Designing a nanobody against a Cytophagales sorting domain protein

The target is a secretion system C-terminal sorting domain-containing protein from a Cytophagales bacterium, possibly just one domain of it. Its sequence is: MGPCGSNGSARGIHFEEFAEDLQFTLFPNPAHDLVSLEIANPTSAAYTLTIMGMDGRTIETVVVNASEGSARVQQSISLQALSPGLYFINVTSGKQTLSQMVVKE

The site is a largely hydrophobic patch of strands and adjoining loops. The binder, a nanobody of 119 residues, starts as: QVKLQESGGGLVQPGGSLRLSCASSVPITSFIAMGWYRQAPGKQRELVAGILNDGTTFYADSVKGRFTISRDDAKNTVFLQMNSLTTEDTAVYYCNAVQDVGGRIPFYWGQGTQVTVSS

A model of the two together, with the target as the first chain:
């Protein structure tokens, strides 16, 4: 399946559709001491997660492994050592990085 | 270019109040979050309060019930109302903002405004 030829006004090109393979969700958000990360369509054997503060500082790095053909990747991330605030989970797979925010209560 | 400018700092007695303002050169609706950090001499910079674009707020435990963050989208400004100040609140206060640009998270900082709580 390619986005080329789609007139969605070349929409496959207009945004990071080619980075669309890297998608994840975080729950709950807000979180207390624990947030769960889920990748519904894993395309890589491993993902590197970083926890980053709202000040841009990297706090922690975690590697999450996925078996080939896995339906989902799930990983619990502890926020217990962190002060209440806004944090970002950066997920890197190969050359792609995607970030999502989480609020720690 | 995004620029953030704090104002409203100054000298105040314990128990007093101050209101800080952070004016943005771009619409603050373009940020996913804005917040206030503070740094006292010899300490690390710490989060004070934050506000998301949807209005959700959060506060450090040390300021809950005393400080209130708010936003005025028409004025492109975020405020920090600081009540019941103590000497422990003495610090340089920094405004910051965060964007989401295609999954990248650029960060912006103001230059800071001094708050001094002293008898």
């Amino acid at each position: 399946m390619g986005p080329c030829g789609s007139n969605g006004s070349a929409r496959g090109i207009h945004f990071e559709e080619f980075a669309e393979d890297l998608q994840f969700t975080l729950f709950p958000n807000p979180a207390h001491d624990l947030v769960s990360l889920e990748i519904a369509n894993p395309t890589s054997a491993a993902y590197t997660l970083t926890i980053m503060g709202m000040d841009g500082r990297t706090i922690e790095t975690v590697v999450v492994n996925a078996s080939e053909g896995s339906a989902r990747v799930q990983q619990s991330i502890s926020l217990q050592a962190l002060s209440p605030g806004l944090y970002f989970i950066n997920v890197t797979s190969g050359k792609q990085t995607l970030s999502q925010m989480v609020v720690k209560e | 270019q995004v620029k953030l400018q704090e104002s409203g700092g100054g000298l105040v007695q314990p128990g007093g109040s101050l209101r800080l303002s952070c004016a943005s050169s771009v619409p603050i609706t373009s940020f996913i979050a804005m917040g206030w950090y503070r740094q006292a001499p010899g300490k690390q910079r710490e989060l004070v309060a934050g506000i998301l674009n949807d209005g959700t707020t959060f506060y450090a435990d040390s300021v809950k019930g005393r400080f209130t963050i708010s936003r005025d989208d028409a004025k492109n400004t975020v405020f920090l109302q600081m009540n019941s100040l103590t000497t422990e609140d003495t610090a340089v206060y920094y405004c910051n903002a965060v964007q989401d640009v295609g999954g990248r998270i650029p960060f912006y900082w103001g230059q800071g405004t001094q708050v001094t709580v002293s008898s």

All structures and effects described here are computed predictions, and none has been checked by experiment. Numbering runs sequentially along each chain, without an antibody scheme, and residues are the binder's unless assigned to the target. Each mutant is made from the baseline, the best design so far, and compared with it.

If I32V were adopted, would it be worth keeping for binding? Ile32, in CDR1, rests against target Phe88. Yes, predicted binding improves, and this becomes the baseline. Val32 only grazes target Phe88 and Met101, while Ile105 gains contact with target Met52. The smaller side chain may let CDR3 settle closer.

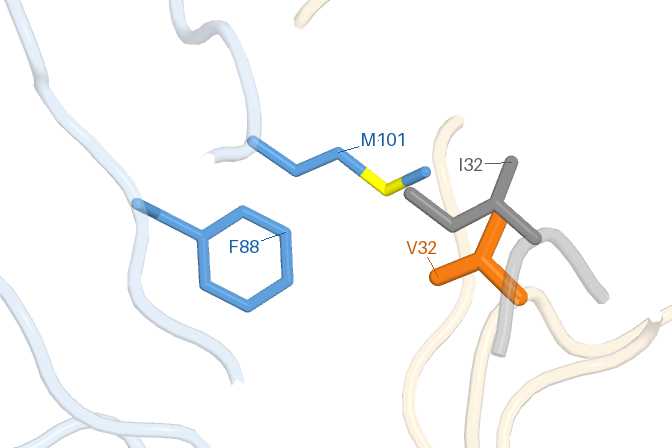
I32V beside target Phe88 and Met101, with the old side chain gray, the new one orange and target residues blue. Dashes in these pictures mark polar contacts in a single prediction; the description keeps to bonds found in a majority of the models.

What happens to binding in D54S+R104L+I105P? Asp54 in CDR2 and Arg104 in CDR3 have no stable contacts, while Ile105 meets target Met52, Phe88 and Ser99. Predicted binding stays put, as does the baseline. Leu104 reaches target Asn90 and Thr97, but Pro105 leaves target Ser99 and Gly103 loses a hydrogen bond to it, so gains and losses may cancel.

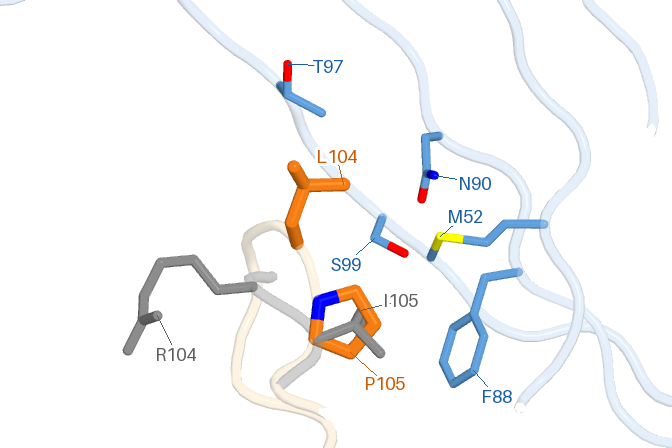
I105P and R104L with target Met52, Phe88, Asn90, Thr97 and Ser99.

Would F31L+I105P+P106A help or hurt the interaction? Phe31 in CDR1 and Pro106 in CDR3 lack lasting contacts, and Ile105 lies on target Met52, Phe88 and Ser99. It is predicted to help, and all three mutations are carried forward. Pro105 keeps target Phe88 and Ser99, while Leu31 and Ala106 stay unengaged. Arg104 now touches target Thr97 and hydrogen-bonds to its backbone, though Val98 leaves target Met54 and Gly103 loses one of its bonds to target Ser99. Moving the proline may reshape CDR3 favorably, but no single mutation can be credited.

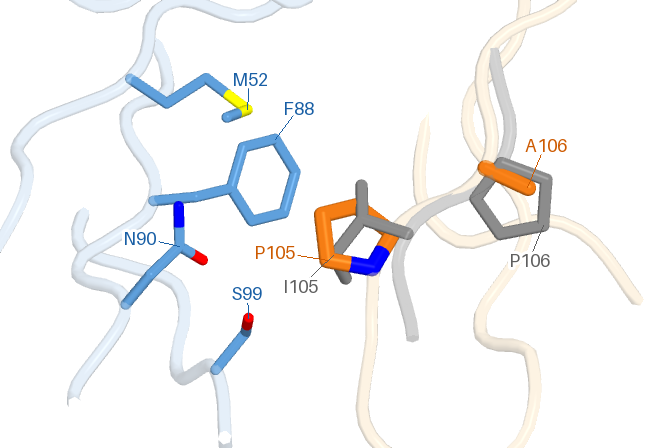
I105P and P106A with target Met52, Phe88, Asn90 and Ser99.

Would L52W+F58V+P105Q be worth keeping? In CDR2, Leu52 touches target Leu86 and Phe58 covers target Met54, Gly85 and Leu86; Pro105 meets target Phe88 and Ser99. No, predicted binding declines sharply. No reliable bound arrangement emerges, so a poorer fit around target Leu86 is only a guess.

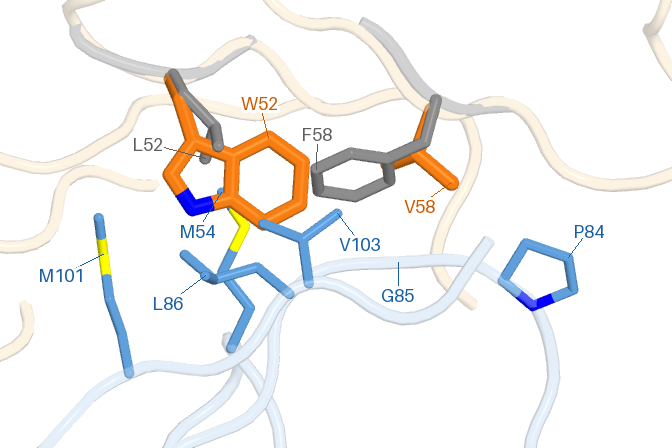
L52W and F58V, overlaid on the baseline pose, with target Met54, Pro84, Gly85 and Leu86.

What happens to binding in G35I+F58W+G103T+F107Y? Gly35 in CDR1 grazes target Met54, Phe58 covers target Met54, Gly85 and Leu86, and Gly103 pairs backbones with target Ser99. Phe107, in CDR3, nestles among target Met52, Met54, Asp55, Gly56 and Phe88. Computed binding goes far down. The complex cannot be modelled with confidence; enlarging four interface residues may overcrowd it.

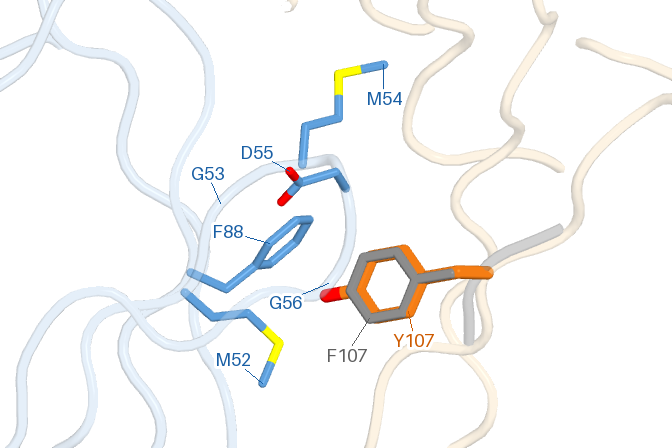
F107Y, overlaid on the baseline pose, with target Met52 through Gly56 and Phe88.

Would M34F+G35W+L52M+F107T help or hurt? Met34 and Gly35 brush target Met54, Leu52 meets target Leu86, and Phe107 spans target Phe88 and the loop at target Met54. It is expected to hurt badly. The binder's placement is uncertain, but added bulk in CDR1 and the lost ring at 107 are plausible causes.

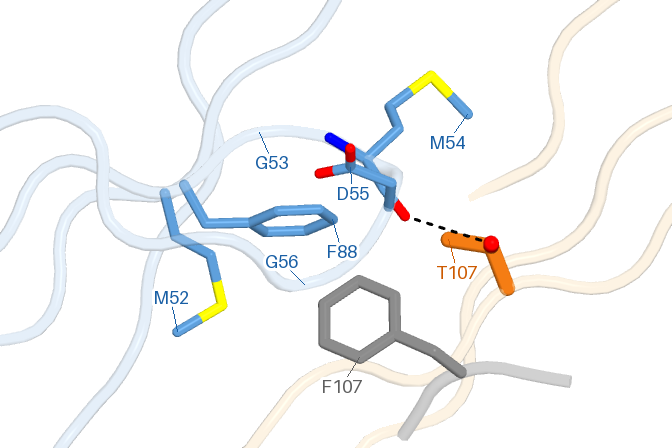
F107T with target Met52 through Gly56 and Phe88.

If T29S+N53I+P105I were adopted, would it be worth keeping? Thr29 in CDR1 and Asn53 in CDR2 have no stable contacts, while Pro105 touches target Phe88 and Ser99. No, modelled binding declines. Ile105 keeps both partners and the other two gain none, but Arg104 loses its hold on target Thr97. Proline may help position its neighbor.

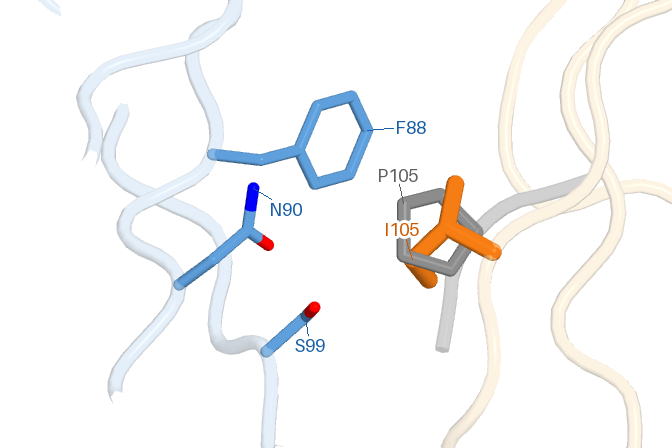
P105I with target Phe88, Asn90 and Ser99.

What becomes of binding with V98S+G103H+F107Y, all in CDR3? Val98 touches target Phe88, Gly103 bonds to target Ser99, and Phe107 lies across target Phe88 and the loop at target Met54. It is predicted to fall steeply. There is no dependable structure to explain why, though new hydroxyl groups may suit this greasy patch poorly.

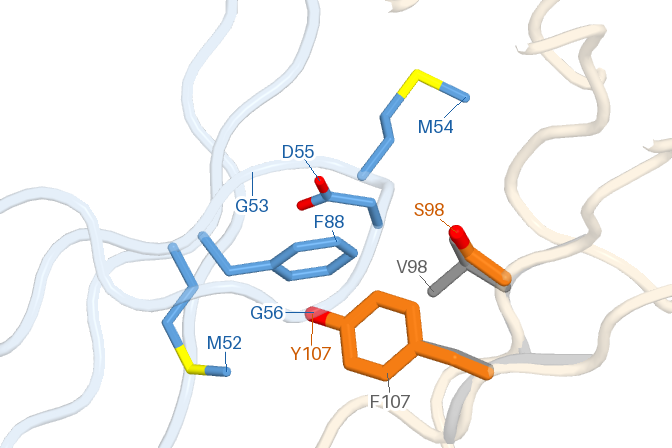
F107Y and V98S with target Met52 through Gly56 and Phe88.

Would Q99E help or hurt? Gln99, in CDR3, makes no lasting target contact. Neither, really, in the prediction, so the baseline stands. Glu99 is equally unengaged, which probably explains the tolerance, although Arg104 loses its hydrogen bond to target Thr97.

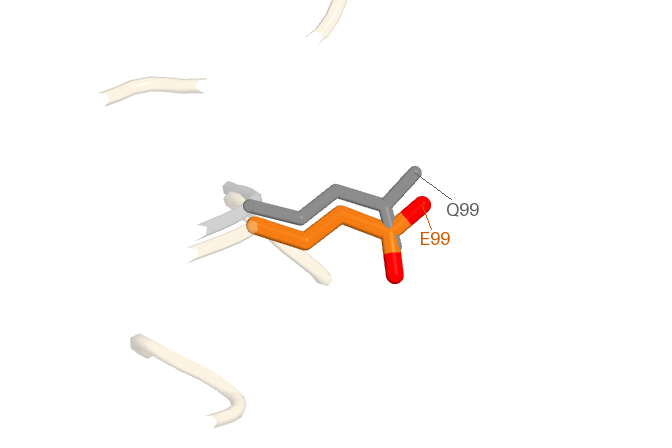
Q99E, with no target residue near enough to draw.

Would D54S be worth keeping on its own? Asp54 has no stable partner on the target. Not especially; computed binding barely changes, and the mutation is left out. Ser54 finds no partner either, suggesting that this charge matters little.

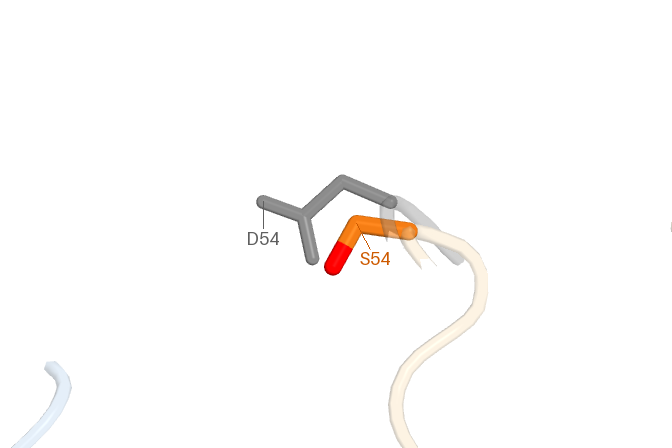
D54S, with no target residue within drawing range.

What happens to binding in V32L+R104Y+F107H? Val32 now rests on target Met101, Arg104 holds target Thr97, and Phe107 covers target Phe88 and the loop at target Met54. Predicted binding drops greatly. Without a trustworthy pose the cause is unclear, but histidine may be too polar to replace Phe107.

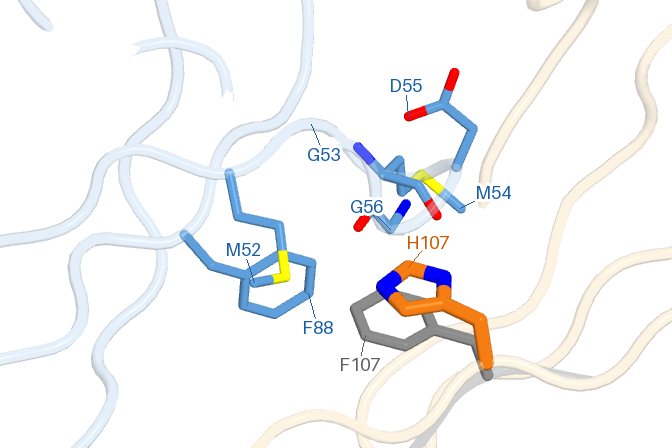
F107H with target Met52 through Gly56 and Phe88.

Would M34Y+F58I+F107Y help or hurt? Met34 grazes target Met54, Phe58 covers target Met54, Gly85 and Leu86, and Phe107 has its broad footprint. It is predicted to hurt severely. The binder shifts, and Ala33 leaves target Met54. Tyr34 has no stable contact, Ile58 only skims target Leu86 and the target's C-terminal end, and Tyr107 keeps just target Met54 and Phe88. Both aromatic anchors appear compromised.

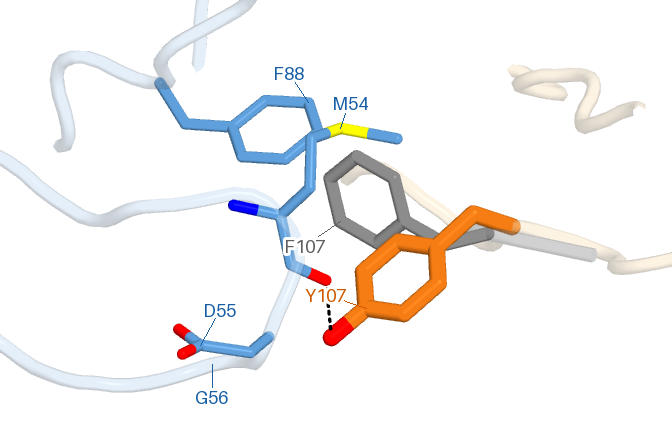
F107Y, with the baseline binder overlaid on the new pose, beside target Met54, Asp55, Gly56 and Phe88.

Would V32W+M34Y+G103H+P105W be worth adopting? Val32 meets target Met101, Met34 brushes target Met54, Gly103 bonds to target Ser99, and Pro105 touches target Phe88 and Ser99. No, modelled binding declines steeply. In a shifted pose, Trp32 adds target Arg11, and Trp105 reaches target Met101 and hydrogen-bonds to target Ser99. However, His103 disengages, Ala33 leaves target Met54 and Arg104 leaves target Thr97. The new contacts seem to come at the expense of the original fit.

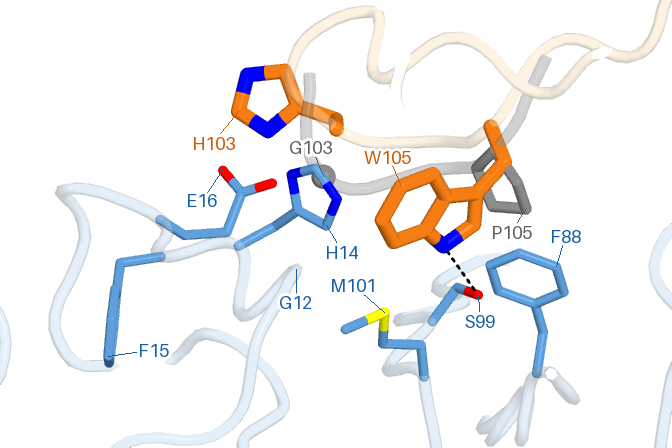
P105W and G103H with target residues including Phe15, Phe88, Ser99 and Met101.

What happens to binding in D54S+F58W+Q99E+R104L? Asp54 and Gln99 are unengaged, Phe58 covers target Met54, Gly85 and Leu86, and Arg104 holds target Thr97. Predicted binding goes up, making this the baseline. The larger ring of Trp58 adds target Pro84, and Leu104 gives up a hydrogen bond but lies against target Thr97 and Leu98. Ser54 and Glu99 remain unengaged and are neutral singly, so wider hydrophobic contact at 58, 104 or both is the likely reason.

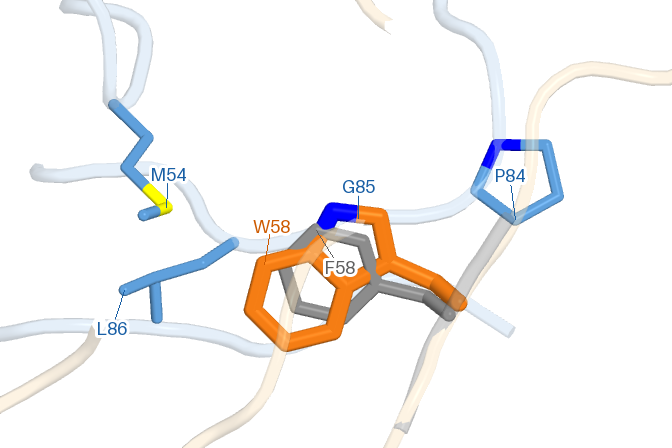
F58W with target Met54, Pro84, Gly85 and Leu86.

Would V98M help or hurt? In this baseline, Val98 touches target Met54 and Phe88. It is computed to hurt greatly. The new methionine keeps only target Phe88, suggesting that a short, branched side chain fits here better than a long, flexible one.

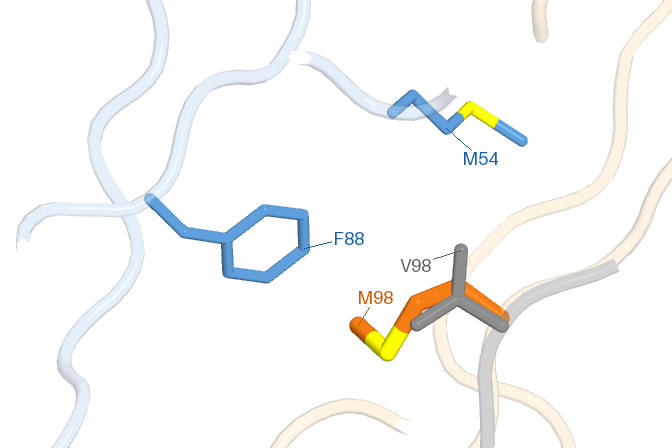
V98M with target Met54 and Phe88.

If P105F were adopted, would it be worth keeping? Pro105 sits against target Phe88. No, predicted binding declines sharply. The new contacts cannot be established, but phenylalanine may be too bulky, and it removes proline's restraint on the loop.

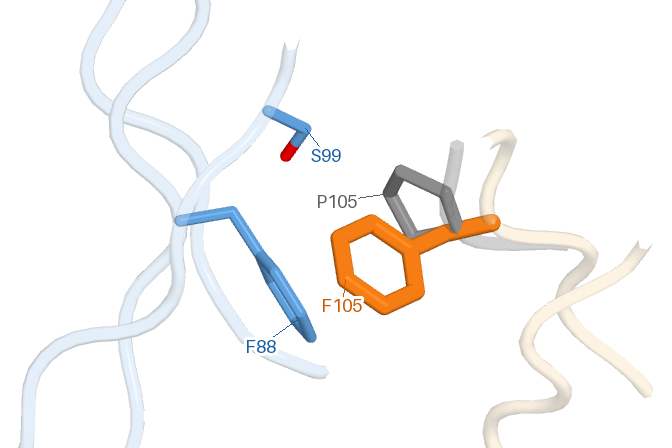
P105F, overlaid on the baseline pose, with target Phe88 and Ser99.

What becomes of binding with L52R+L104I+P105A+F107I? Leu52 meets target Leu86, Leu104 target Thr97 and Leu98, and Pro105 target Phe88, while Phe107 spans that ring and the loop at target Met54. Modelled binding goes far down. Arg52 merely brushes target Met101 and Val103, Ile104 loses target Leu98, and Ile107 retains only target Met52 and Asp55. Ala105 and Gly103 gain hydrogen bonds with target Ser99, apparently too little to repay the lost packing.

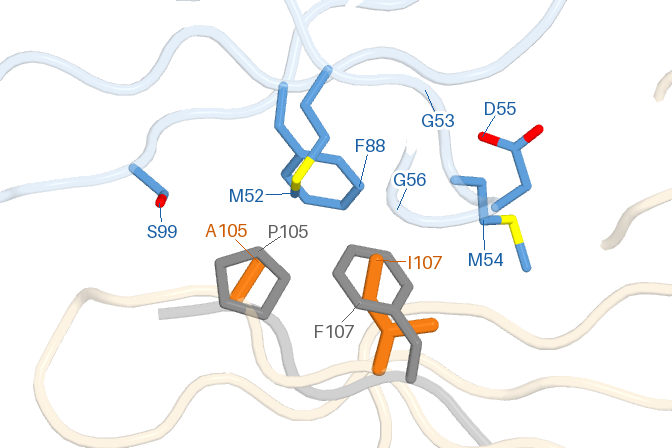
F107I and P105A with target Met52 through Gly56, Phe88 and Ser99.

Would A33L+V98I+L104I+F107L help or hurt? Ala33 in CDR1, Val98 and Phe107 surround target Met54, the latter two also touching target Phe88; Leu104 lies on target Thr97 and Leu98. It is expected to hurt badly. No clear binding mode remains, and since every replacement is hydrophobic, shape is the likelier problem.

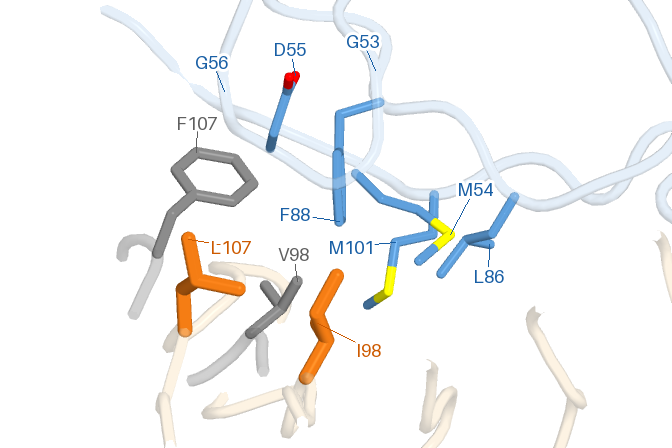
F107L and V98I with target residues including Met54, Asp55, Leu86 and Phe88.

The best design overall is F31L+I32V+D54S+F58W+Q99E+R104L+I105P+P106A, predicted to bind far better than the start, with a confidently modelled interface. Its sequence is: QVKLQESGGGLVQPGGSLRLSCASSVPITSLVAMGWYRQAPGKQRELVAGILNSGTTWYADSVKGRFTISRDDAKNTVFLQMNSLTTEDTAVYYCNAVEDVGGLPAFYWGQGTQVTVSS

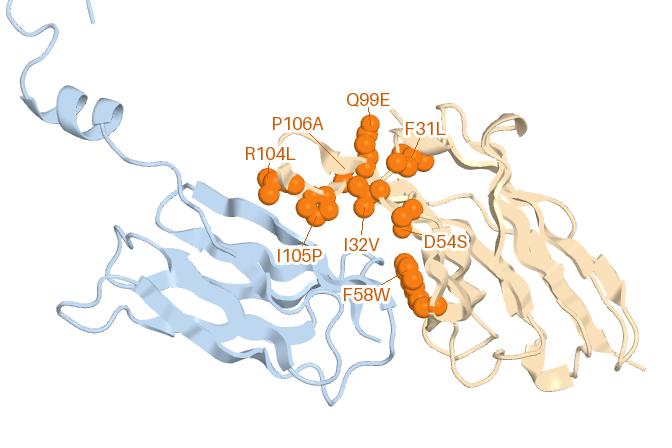
The whole final complex, with the target pale blue, the binder pale orange and side chains that differ from the start as orange spheres.

What does this target want from a binder? The predictions favor closely fitted hydrophobic side chains around target Met54 and Phe88: a small Ala33, a compact Val98, a rigid Pro105 and an aromatic Phe107. On the flanks, they favor a large ring at 58 over target Pro84 to Leu86, leucine at 52 against target Leu86, and leucine at 104 along target Thr97 and Leu98. Asn96 and framework Tyr37 hydrogen-bond to the backbone of target Met54 and Asp55, respectively, and Trp109 rests on the latter, though these three are never varied.

The predictions argue most directly against methionine at 98 and phenylalanine at 105. Every mutant that replaces Phe107, or enlarges position 34, 35 or 103, also fares far worse, although always alongside other mutations. Binder positions 54 and 99 tolerate the polar swaps tried, while at the center of the site the predictions favor preserving the fit over adding bulk or polarity.